The target is a phage-related protein from Bartonella, possibly a single domain of it. The binding site spans two helices, with an adjoining strand and loops, and mixes exposed hydrophobic side chains with charged ones.

Target sequence: MGMSNRNKFVTINVEKCLLDIVLLPAIECNVYLRLRLQMLYTGEPLINNSQRFSYLTKCSVKRFEKALDYLLRVGVIIRLEDGRLWSSQVEEELNNFNEDLNNNKEQEGKYVN

The binder is an antibody Fv, numbered sequentially along each chain.

Starting design: VH: QVHLQQSGAELLRPGTSVKMSCKASGYTITNDAIGWTKQRPGHGLEWIGDIRPYSGITNYNEKFKGKATLTADKSSSTAYMQFSSLTSEDSAIYYCARPQRFPAGKEYGEYWGQGTSVTVSS VL: DIILTQDELSNPVTSGESVSISCRSSKSLVTELDFHFLNWFLQRPGQSPQLLIYLSSTRVSGVSDRFSGSGSGTDFTLEISRVKAEDVGVYYCQQVLHLYVTFGGGTKLEIK

This is the structural model for those sequences.
Amino acid sequence: MGMSNRNKFVTINVEKCLLDIVLLPAIECNVYLRLRLQMLYTGEPLINNSQRFSYLTKCSVKRFEKALDYLLRVGVIIRLEDGRLWSSQVEEELNNFNEDLNNNKEQEGKYVN
Amino acid sequence: QVHLQQSGAELLRPGTSVKMSCKASGYTITNDAIGWTKQRPGHGLEWIGDIRPYSGITNYNEKFKGKATLTADKSSSTAYMQFSSLTSEDSAIYYCARPQRFPAGKEYGEYWGQGTSVTVSS
Amino acid sequence: DIILTQDELSNPVTSGESVSISCRSSKSLVTELDFHFLNWFLQRPGQSPQLLIYLSSTRVSGVSDRFSGSGSGTDFTLEISRVKAEDVGVYYCQQVLHLYVTFGGGTKLEIK
Repeated sequence: MGMSNRNKFVTINVEKCLLDIVLLPAIECNVYLRLRLQMLYTGEPLINNSQRFSYLTKCSVKRFEKALDYLLRVGVIIRLEDGRLWSSQVEEELNNFNEDLNNNKEQEGKYVN
Repeated sequence: QVHLQQSGAELLRPGTSVKMSCKASGYTITNDAIGWTKQRPGHGLEWIGDIRPYSGITNYNEKFKGKATLTADKSSSTAYMQFSSLTSEDSAIYYCARPQRFPAGKEYGEYWGQGTSVTVSS
Repeated sequence: DIILTQDELSNPVTSGESVSISCRSSKSLVTELDFHFLNWFLQRPGQSPQLLIYLSSTRVSGVSDRFSGSGSGTDFTLEISRVKAEDVGVYYCQQVLHLYVTFGGGTKLEIK
């Protein structure tokens, strides 16, 4: 649930992110980056819906499904038991973000008060 | 600590099949692939394929399609490889490994099992 | 298919000397930003392969700084300085550019 928990800022490891995408063809890279940003923004795995994802990634449904198959085979996207899409890299980034958010709130509180 | 424990040595007759295991201990199931590699005595290393235990997705070296079958049981953190229609050419040491995830990074090492020796007597 | 070719060392190496082991790839293993998708392994007698170097030049934590890797696109080198008895074994290069992994044929290091 987390209706007010939209994430606007996260810390990423640039080298890890680059290594994840450098071997992806152009369309697969576009699909991966847009889906992982959606995962980061909501903080939750994505409900599997090819029509919604084709809209979010700006490809046809057929092309999206082909790209997703490749992303699953290389392992940058995983499919959970309930069919939702996730990323272990996103999970790591969200864990780091939660620690950073707590530190930033303490620091911001000192300056505001 | 991650450790890959492989099943014991096998002595088998031609035409039979074998199923060997690779149990991960010291961690819970992950999305990282478990790869399998063949080494015949006096020969180099030959990649067979890999499996992602969480999804069951497999990738095979074309040479081993139809010969090798990779499976995983994520609840027990165990990967399996089955070879069918054994011949003397299948006599080898078979390794499982969790290759360094790409990018490798400092937090992940590459872990290899101790190998399973398979001998197919003629 | 990406074919990795490793040359044999012509002679056993004298302890304390330096040695270079080569690996040539049939296709470029470099991508944008100079990532080189080649790894180096050592398999000591009776042991499992051990990763020494990944991404062509990055040593695995705990691997001696006597080992260094370098390379460009298709040509890669593993340098071993001050060779010791513990360095004896077979060295394999491995490419991980594609889903389908391949290994070089191996280079045996012996000490006289």

At the outset, the light chain covers target Leu18, Leu19, Val22 and Leu23, while heavy-chain CDR-H2 lies against target Leu72 to Gly75 and Leu80. All structures and binding outcomes here are computed, and none comes from an experiment. Each variant is compared with the reference, the best design so far.

## Variant 1

With heavy-chain Asn59→Asp and Arg101→Pro and light-chain Phe35→Trp, predicted binding is weaker. Phe35, in CDR-L1, packs against target Glu15, Leu18 and Leu19, whereas the other two only graze the target. A larger ring might crowd that patch, but the variant has no reliable pose to confirm this.

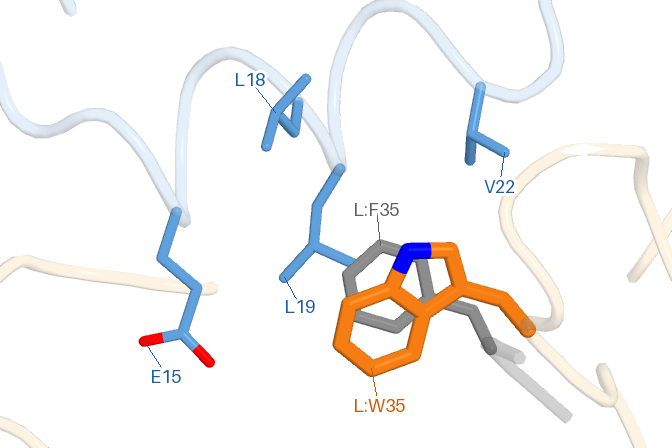
Light-chain Phe35→Trp beside target Glu15, Leu18, Leu19 and Val22, with the old side chain gray, the new one orange and the target's residues blue. In every panel, a dashed line is a polar contact in that particular model; a bond that most other predictions lack is treated as absent in the text.

## Variant 2

Heavy-chain Arg52→Tyr, Tyr54→Lys and Arg101→Lys, together with light-chain Phe35→Gly, lower predicted affinity. In the reference, Arg52 hydrogen-bonds to the backbone of target Val74, and Tyr54 rests on target Leu80. Losing the rings at 54 and 35 plausibly costs packing, though the new pose is uncertain.

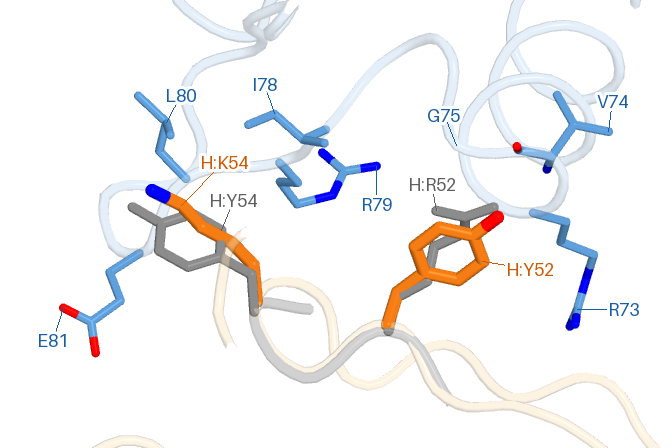
Heavy-chain Arg52→Tyr and Tyr54→Lys, laid onto the earlier pose, near target Arg73 to Gly75 and Ile78 to Glu81.

## Variant 3

The combination of heavy-chain Phe102→Asn and Lys106→Arg with light-chain Thr58→Lys is predicted to stabilize the complex. In CDR-H3, position 102 gives up its packing on target Leu19, but Arg106 now lies against target Leu23. Light-chain Lys58 forms a salt bridge with target Glu15, where threonine made no lasting contact. Heavy-chain Asn59 also gains a hydrogen bond to the backbone of target Arg73. These gains may outweigh the lost ring, and all three replacements enter the reference.

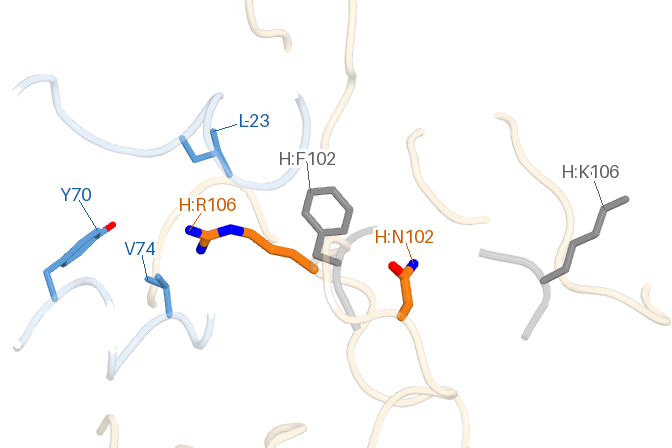
Heavy-chain Lys106→Arg and Phe102→Asn near target Leu23, Tyr70 and Val74, with the old binder laid onto the new pose.

## Variant 4

Predicted binding is much weaker with heavy-chain Ala104→Arg and light-chain Phe35→Val. Ala104 sits at the edge of target Lys16, Leu19 and Asp20, where arginine might be too bulky, and valine has less reach than phenylalanine. Without a dependable pose, both explanations remain guesses.

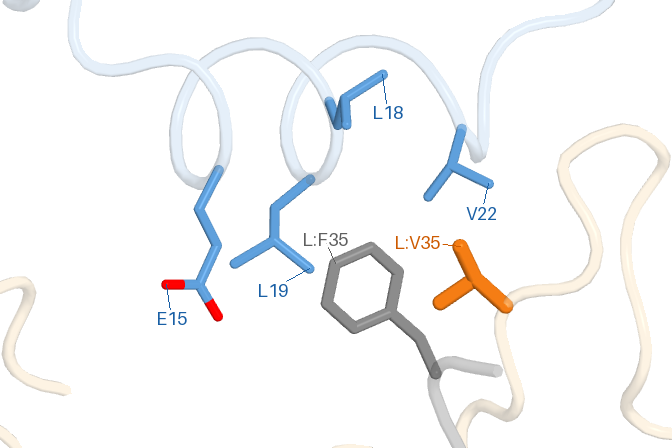
Light-chain Phe35→Val near target Glu15, Leu18, Leu19 and Val22.

## Variant 5

Pairing light-chain Phe35→Val with light-chain Val96→Tyr gives lower predicted affinity. Val35 keeps target Leu19 but loses Glu15 and Leu18, suggesting that a short side chain cannot span the patch. In CDR-L3, Tyr96 loses valine's marginal contact with target Leu23. The bond from heavy-chain Asn59 to the target backbone disappears too.

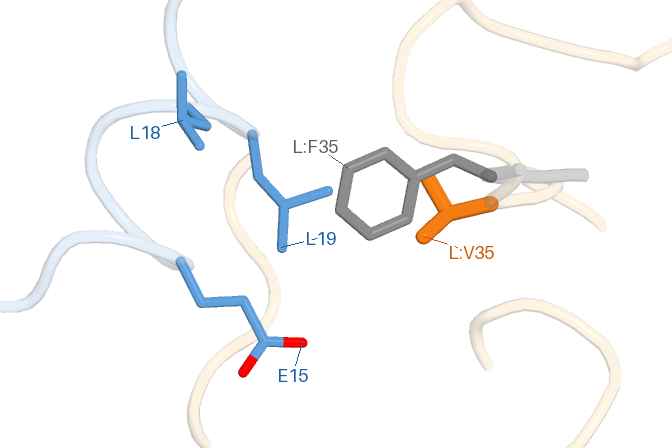
Light-chain Phe35→Val beside target Glu15, Leu18 and Leu19.

## Variant 6

Heavy-chain Tyr54→Lys and Thr58→Val, plus light-chain Phe37→Pro and Val96→Ser, are predicted to destabilize the complex. Two broadly packed rings go at once: Tyr54 from target Arg79, Leu80 and Glu81, and Phe37 from target Leu19, Val22 and Leu23. Either loss could matter, and the variant cannot be placed with confidence.

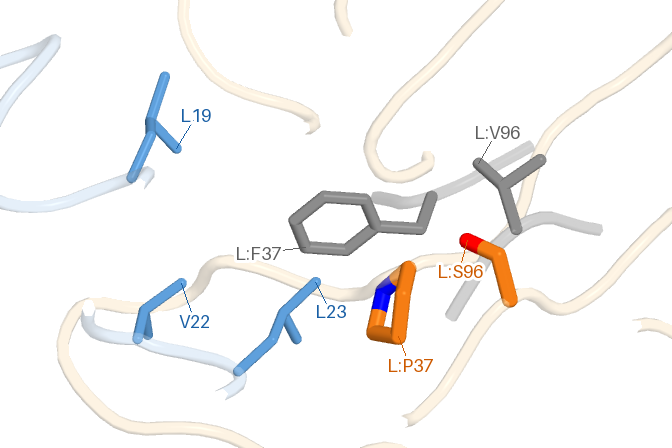
Light-chain Phe37→Pro and Val96→Ser near target Leu19, Val22 and Leu23.

## Variant 7

Predicted affinity is essentially unchanged by heavy-chain Thr58→Ala and Pro103→Asp with light-chain Val60→Tyr. Ala58 keeps the hydrogen bond to target Arg73, which comes from the binder's backbone and so needs no threonine. Pro103 only brushed the target, and Asp103 and both residues at 60 make no steady contact. The reference stays.

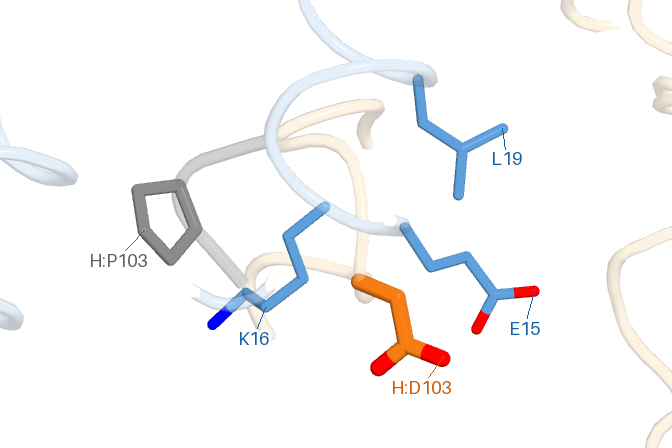
Heavy-chain Pro103→Asp near target Glu15, Lys16 and Leu19, with the old binder laid onto the new pose.

## Variant 8

Heavy-chain Asn31→Thr, Ile57→Glu and Asn59→His, with light-chain Leu33→Phe, leave predicted binding about level. Thr31 still packs on target Ile78, and Phe33 extends from target Leu18 to Val22. However, Glu57 loses target Leu72, and although His59 still hydrogen-bonds to target Arg73, the bond to that residue's backbone goes. Gains and losses may cancel, and nothing is carried forward.

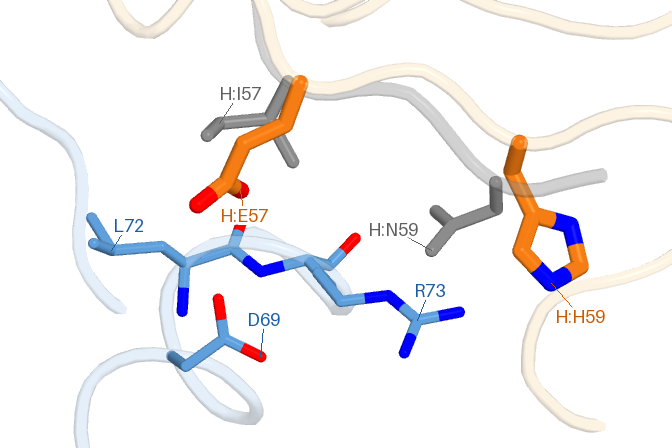
Heavy-chain Ile57→Glu and Asn59→His beside target Asp69, Leu72 and Arg73.

## Variant 9

For heavy-chain Asn59→Asp with light-chain Leu33→Ile, predicted affinity is lower. Aspartate might seem a good partner for target Arg73, but it cannot donate a hydrogen bond to a backbone carbonyl as asparagine can. Isoleucine may also fit target Leu18 differently. No trustworthy pose separates these possibilities.

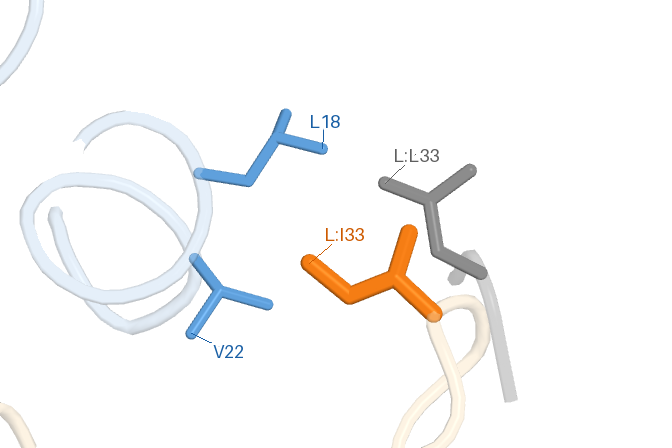
Light-chain Leu33→Ile near target Leu18 and Val22.

## Variant 10

Heavy-chain Arg52→Asp and Thr58→Val weaken predicted binding. Arg52 hydrogen-bonds to the backbone of target Arg73 and Val74 and packs on Gly75. A short carboxylate seems poorly suited to replace those contacts, although the pose is unresolved and Val58 may contribute.

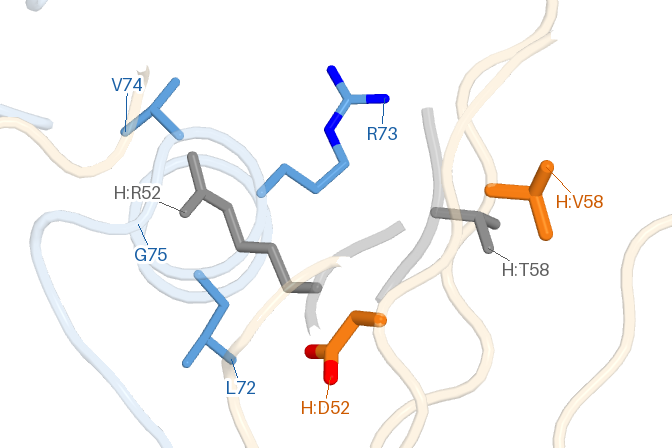
Heavy-chain Arg52→Asp and Thr58→Val near target Leu72 to Gly75.

## Variant 11

Predicted binding is weaker when heavy-chain Arg52→Ile joins light-chain Thr31→Ile and Leu99→Ile. Isoleucine cannot make the side-chain hydrogen bonds of Arg52, and the other replacements alter residues that pack on target Val22 and Val74, respectively. With no convincing pose, the cause stays open.

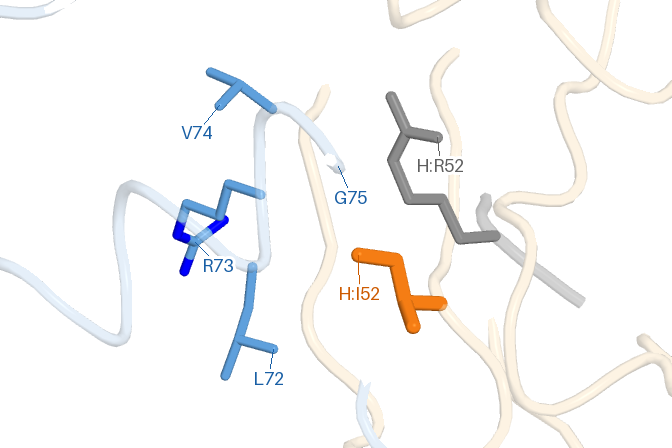
Heavy-chain Arg52→Ile near target Leu72 to Gly75.

## Variant 12

Heavy-chain Thr58→His with light-chain Phe35→Leu is predicted to destabilize the complex. His58 preserves the backbone hydrogen bond to target Arg73. Leu35, like valine before it, holds target Leu19 but misses Glu15 and Leu18. This makes position 35 the likelier cause and suggests that hydrophobicity alone is not enough there.

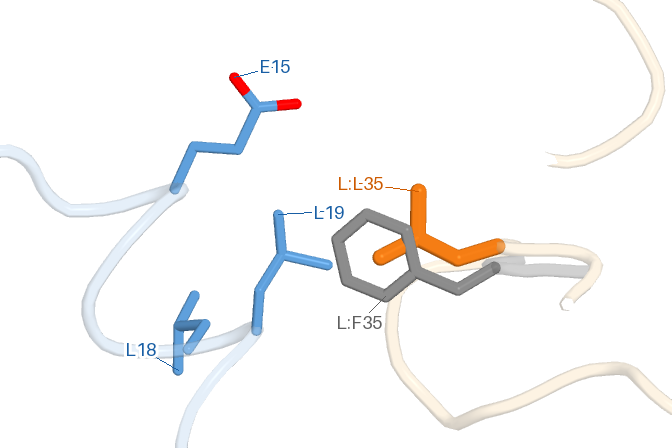
Light-chain Phe35→Leu beside target Glu15, Leu18 and Leu19.

## Variant 13

With heavy-chain Pro103→Arg and Gly105→Arg and light-chain Leu33→Phe and Leu99→Ile, predicted affinity is higher. Where proline hardly touched the target, Arg103 forms a salt bridge with target Asp20 and packs on Val76. Phe33 adds target Val22 to its contact with Leu18, Ile99 keeps target Val74, and Arg105 has no stable partner. Charge pairing and wider packing plausibly help, though their shares are unknown. All four replacements are carried forward.

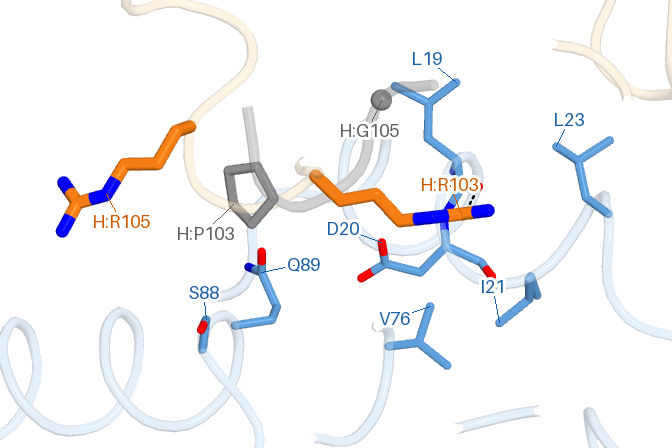
Heavy-chain Pro103→Arg and Gly105→Arg near target Leu19, Asp20, Leu23, Val76 and Gln89.

## Variant 14

Heavy-chain Arg52→Leu and Thr58→Pro strengthen predicted binding. The pose shifts, and Leu52 trades arginine's bond to the backbone of target Val74 for packing on target Asp69, Leu72 and Arg73. Pro58 loses the backbone hydrogen bond to Arg73 and only skims it.

In CDR-H1, heavy-chain Thr30 and Asn31 gain hydrogen bonds to the backbone of target Arg79, and heavy-chain Thr28 packs on target Glu81. Since isoleucine at 52 appeared in a losing variant, the benefit may depend on leucine's shape or on its pairing with proline. Both replacements join the reference.

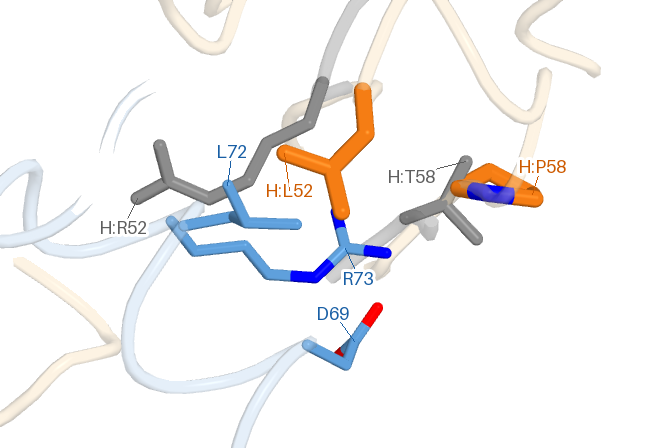
Heavy-chain Arg52→Leu and Thr58→Pro beside target Asp69, Leu72 and Arg73, with the old binder laid onto the new pose.

## Variant 15

Predicted affinity falls sharply with heavy-chain Tyr54→Val and Arg105→Asn. In the shifted reference, Arg105 forms a salt bridge with target Asp20, hydrogen-bonds to Gln89 and packs on Lys16 and Leu19, despite the like charge of Lys16. Shorter, neutral asparagine keeps none of this. Val54 retains target Arg79 but loses Gly83, and the CDR-H1 bonds to the Arg79 backbone vanish. Both replacements may therefore contribute.

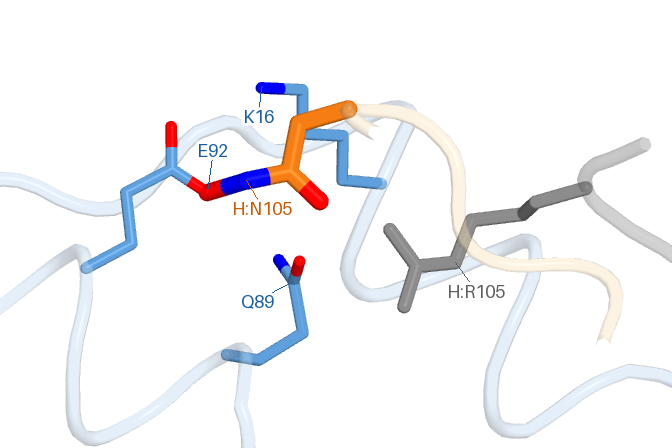
Heavy-chain Arg105→Asn near target Lys16, Gln89 and Glu92, with the old binder laid onto the new pose.

## Variant 16

Heavy-chain Asp50→Glu and Arg105→Lys, with light-chain Phe33→Ile and Phe37→Arg, are predicted to destabilize the complex greatly. The first two keep their charges but could disturb the salt bridges to target Arg73 and Asp20, respectively. The others remove rings from the target's leucine-rich patch, and Arg37 brings a charge to it. The pose is too uncertain to apportion the loss.

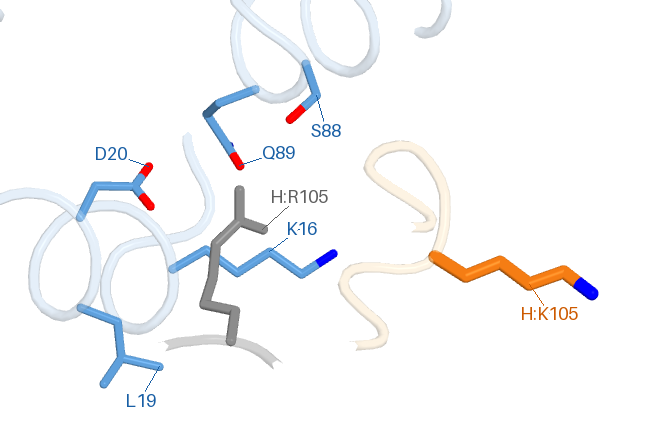
Heavy-chain Arg105→Lys, laid onto the earlier pose, near target Lys16, Leu19, Asp20, Ser88 and Gln89.

## What the target favors

The best design is variant 14, which also carries the replacements of variants 3 and 13. Its predicted binding is much stronger than that of the starting design, and its modelled interface is moderately confident.

Final design: VH: QVHLQQSGAELLRPGTSVKMSCKASGYTITNDAIGWTKQRPGHGLEWIGDILPYSGIPNYNEKFKGKATLTADKSSSTAYMQFSSLTSEDSAIYYCARPQRNRARREYGEYWGQGTSVTVSS VL: DIILTQDELSNPVTSGESVSISCRSSKSLVTEFDFHFLNWFLQRPGQSPQLLIYLSSKRVSGVSDRFSGSGSGTDFTLEISRVKAEDVGVYYCQQVLHIYVTFGGGTKLEIK

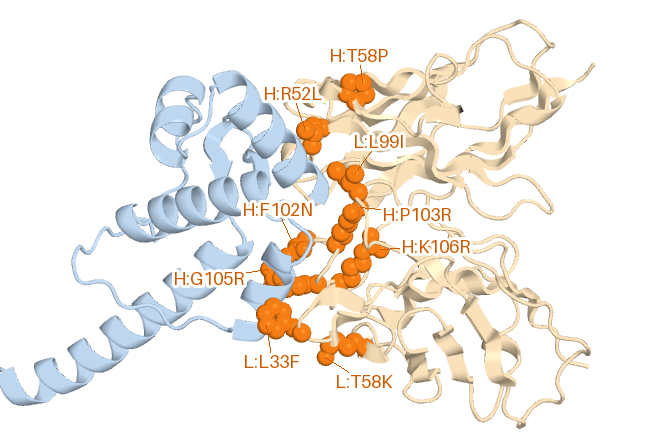
The whole final complex, with the target pale blue, the binder pale orange and side chains that differ from the start as orange spheres.

Every variant combines replacements, so preferences at single positions are inferences. The predictions favor broad hydrophobic cover over target Leu18, Leu19, Val22 and Leu23, chiefly from phenylalanines at light-chain 35 and 37, supported by light-chain Phe33, Leu55 and Leu97. Beside this patch, they favor a long, positive side chain reaching target Asp20. Heavy-chain Arg105 fills that role in the final pose, with heavy-chain Asn102 adding a hydrogen bond.

Around target Arg73, the favored arrangement is a salt bridge from heavy-chain Asp50 and packing from heavy-chain Leu52, accompanied by Pro58. Along target Ile78 to Gly83, it is aromatic packing from heavy-chain Tyr54 and hydrogen bonds from heavy-chain Thr30 and Asn31 to the target backbone.

The predictions argue against shrinking or enlarging light-chain Phe35, or removing the rings at light-chain 37 and heavy-chain 54. They also disfavor aspartate at heavy-chain 52 or 59 and, in the final pose, giving up heavy-chain Arg105.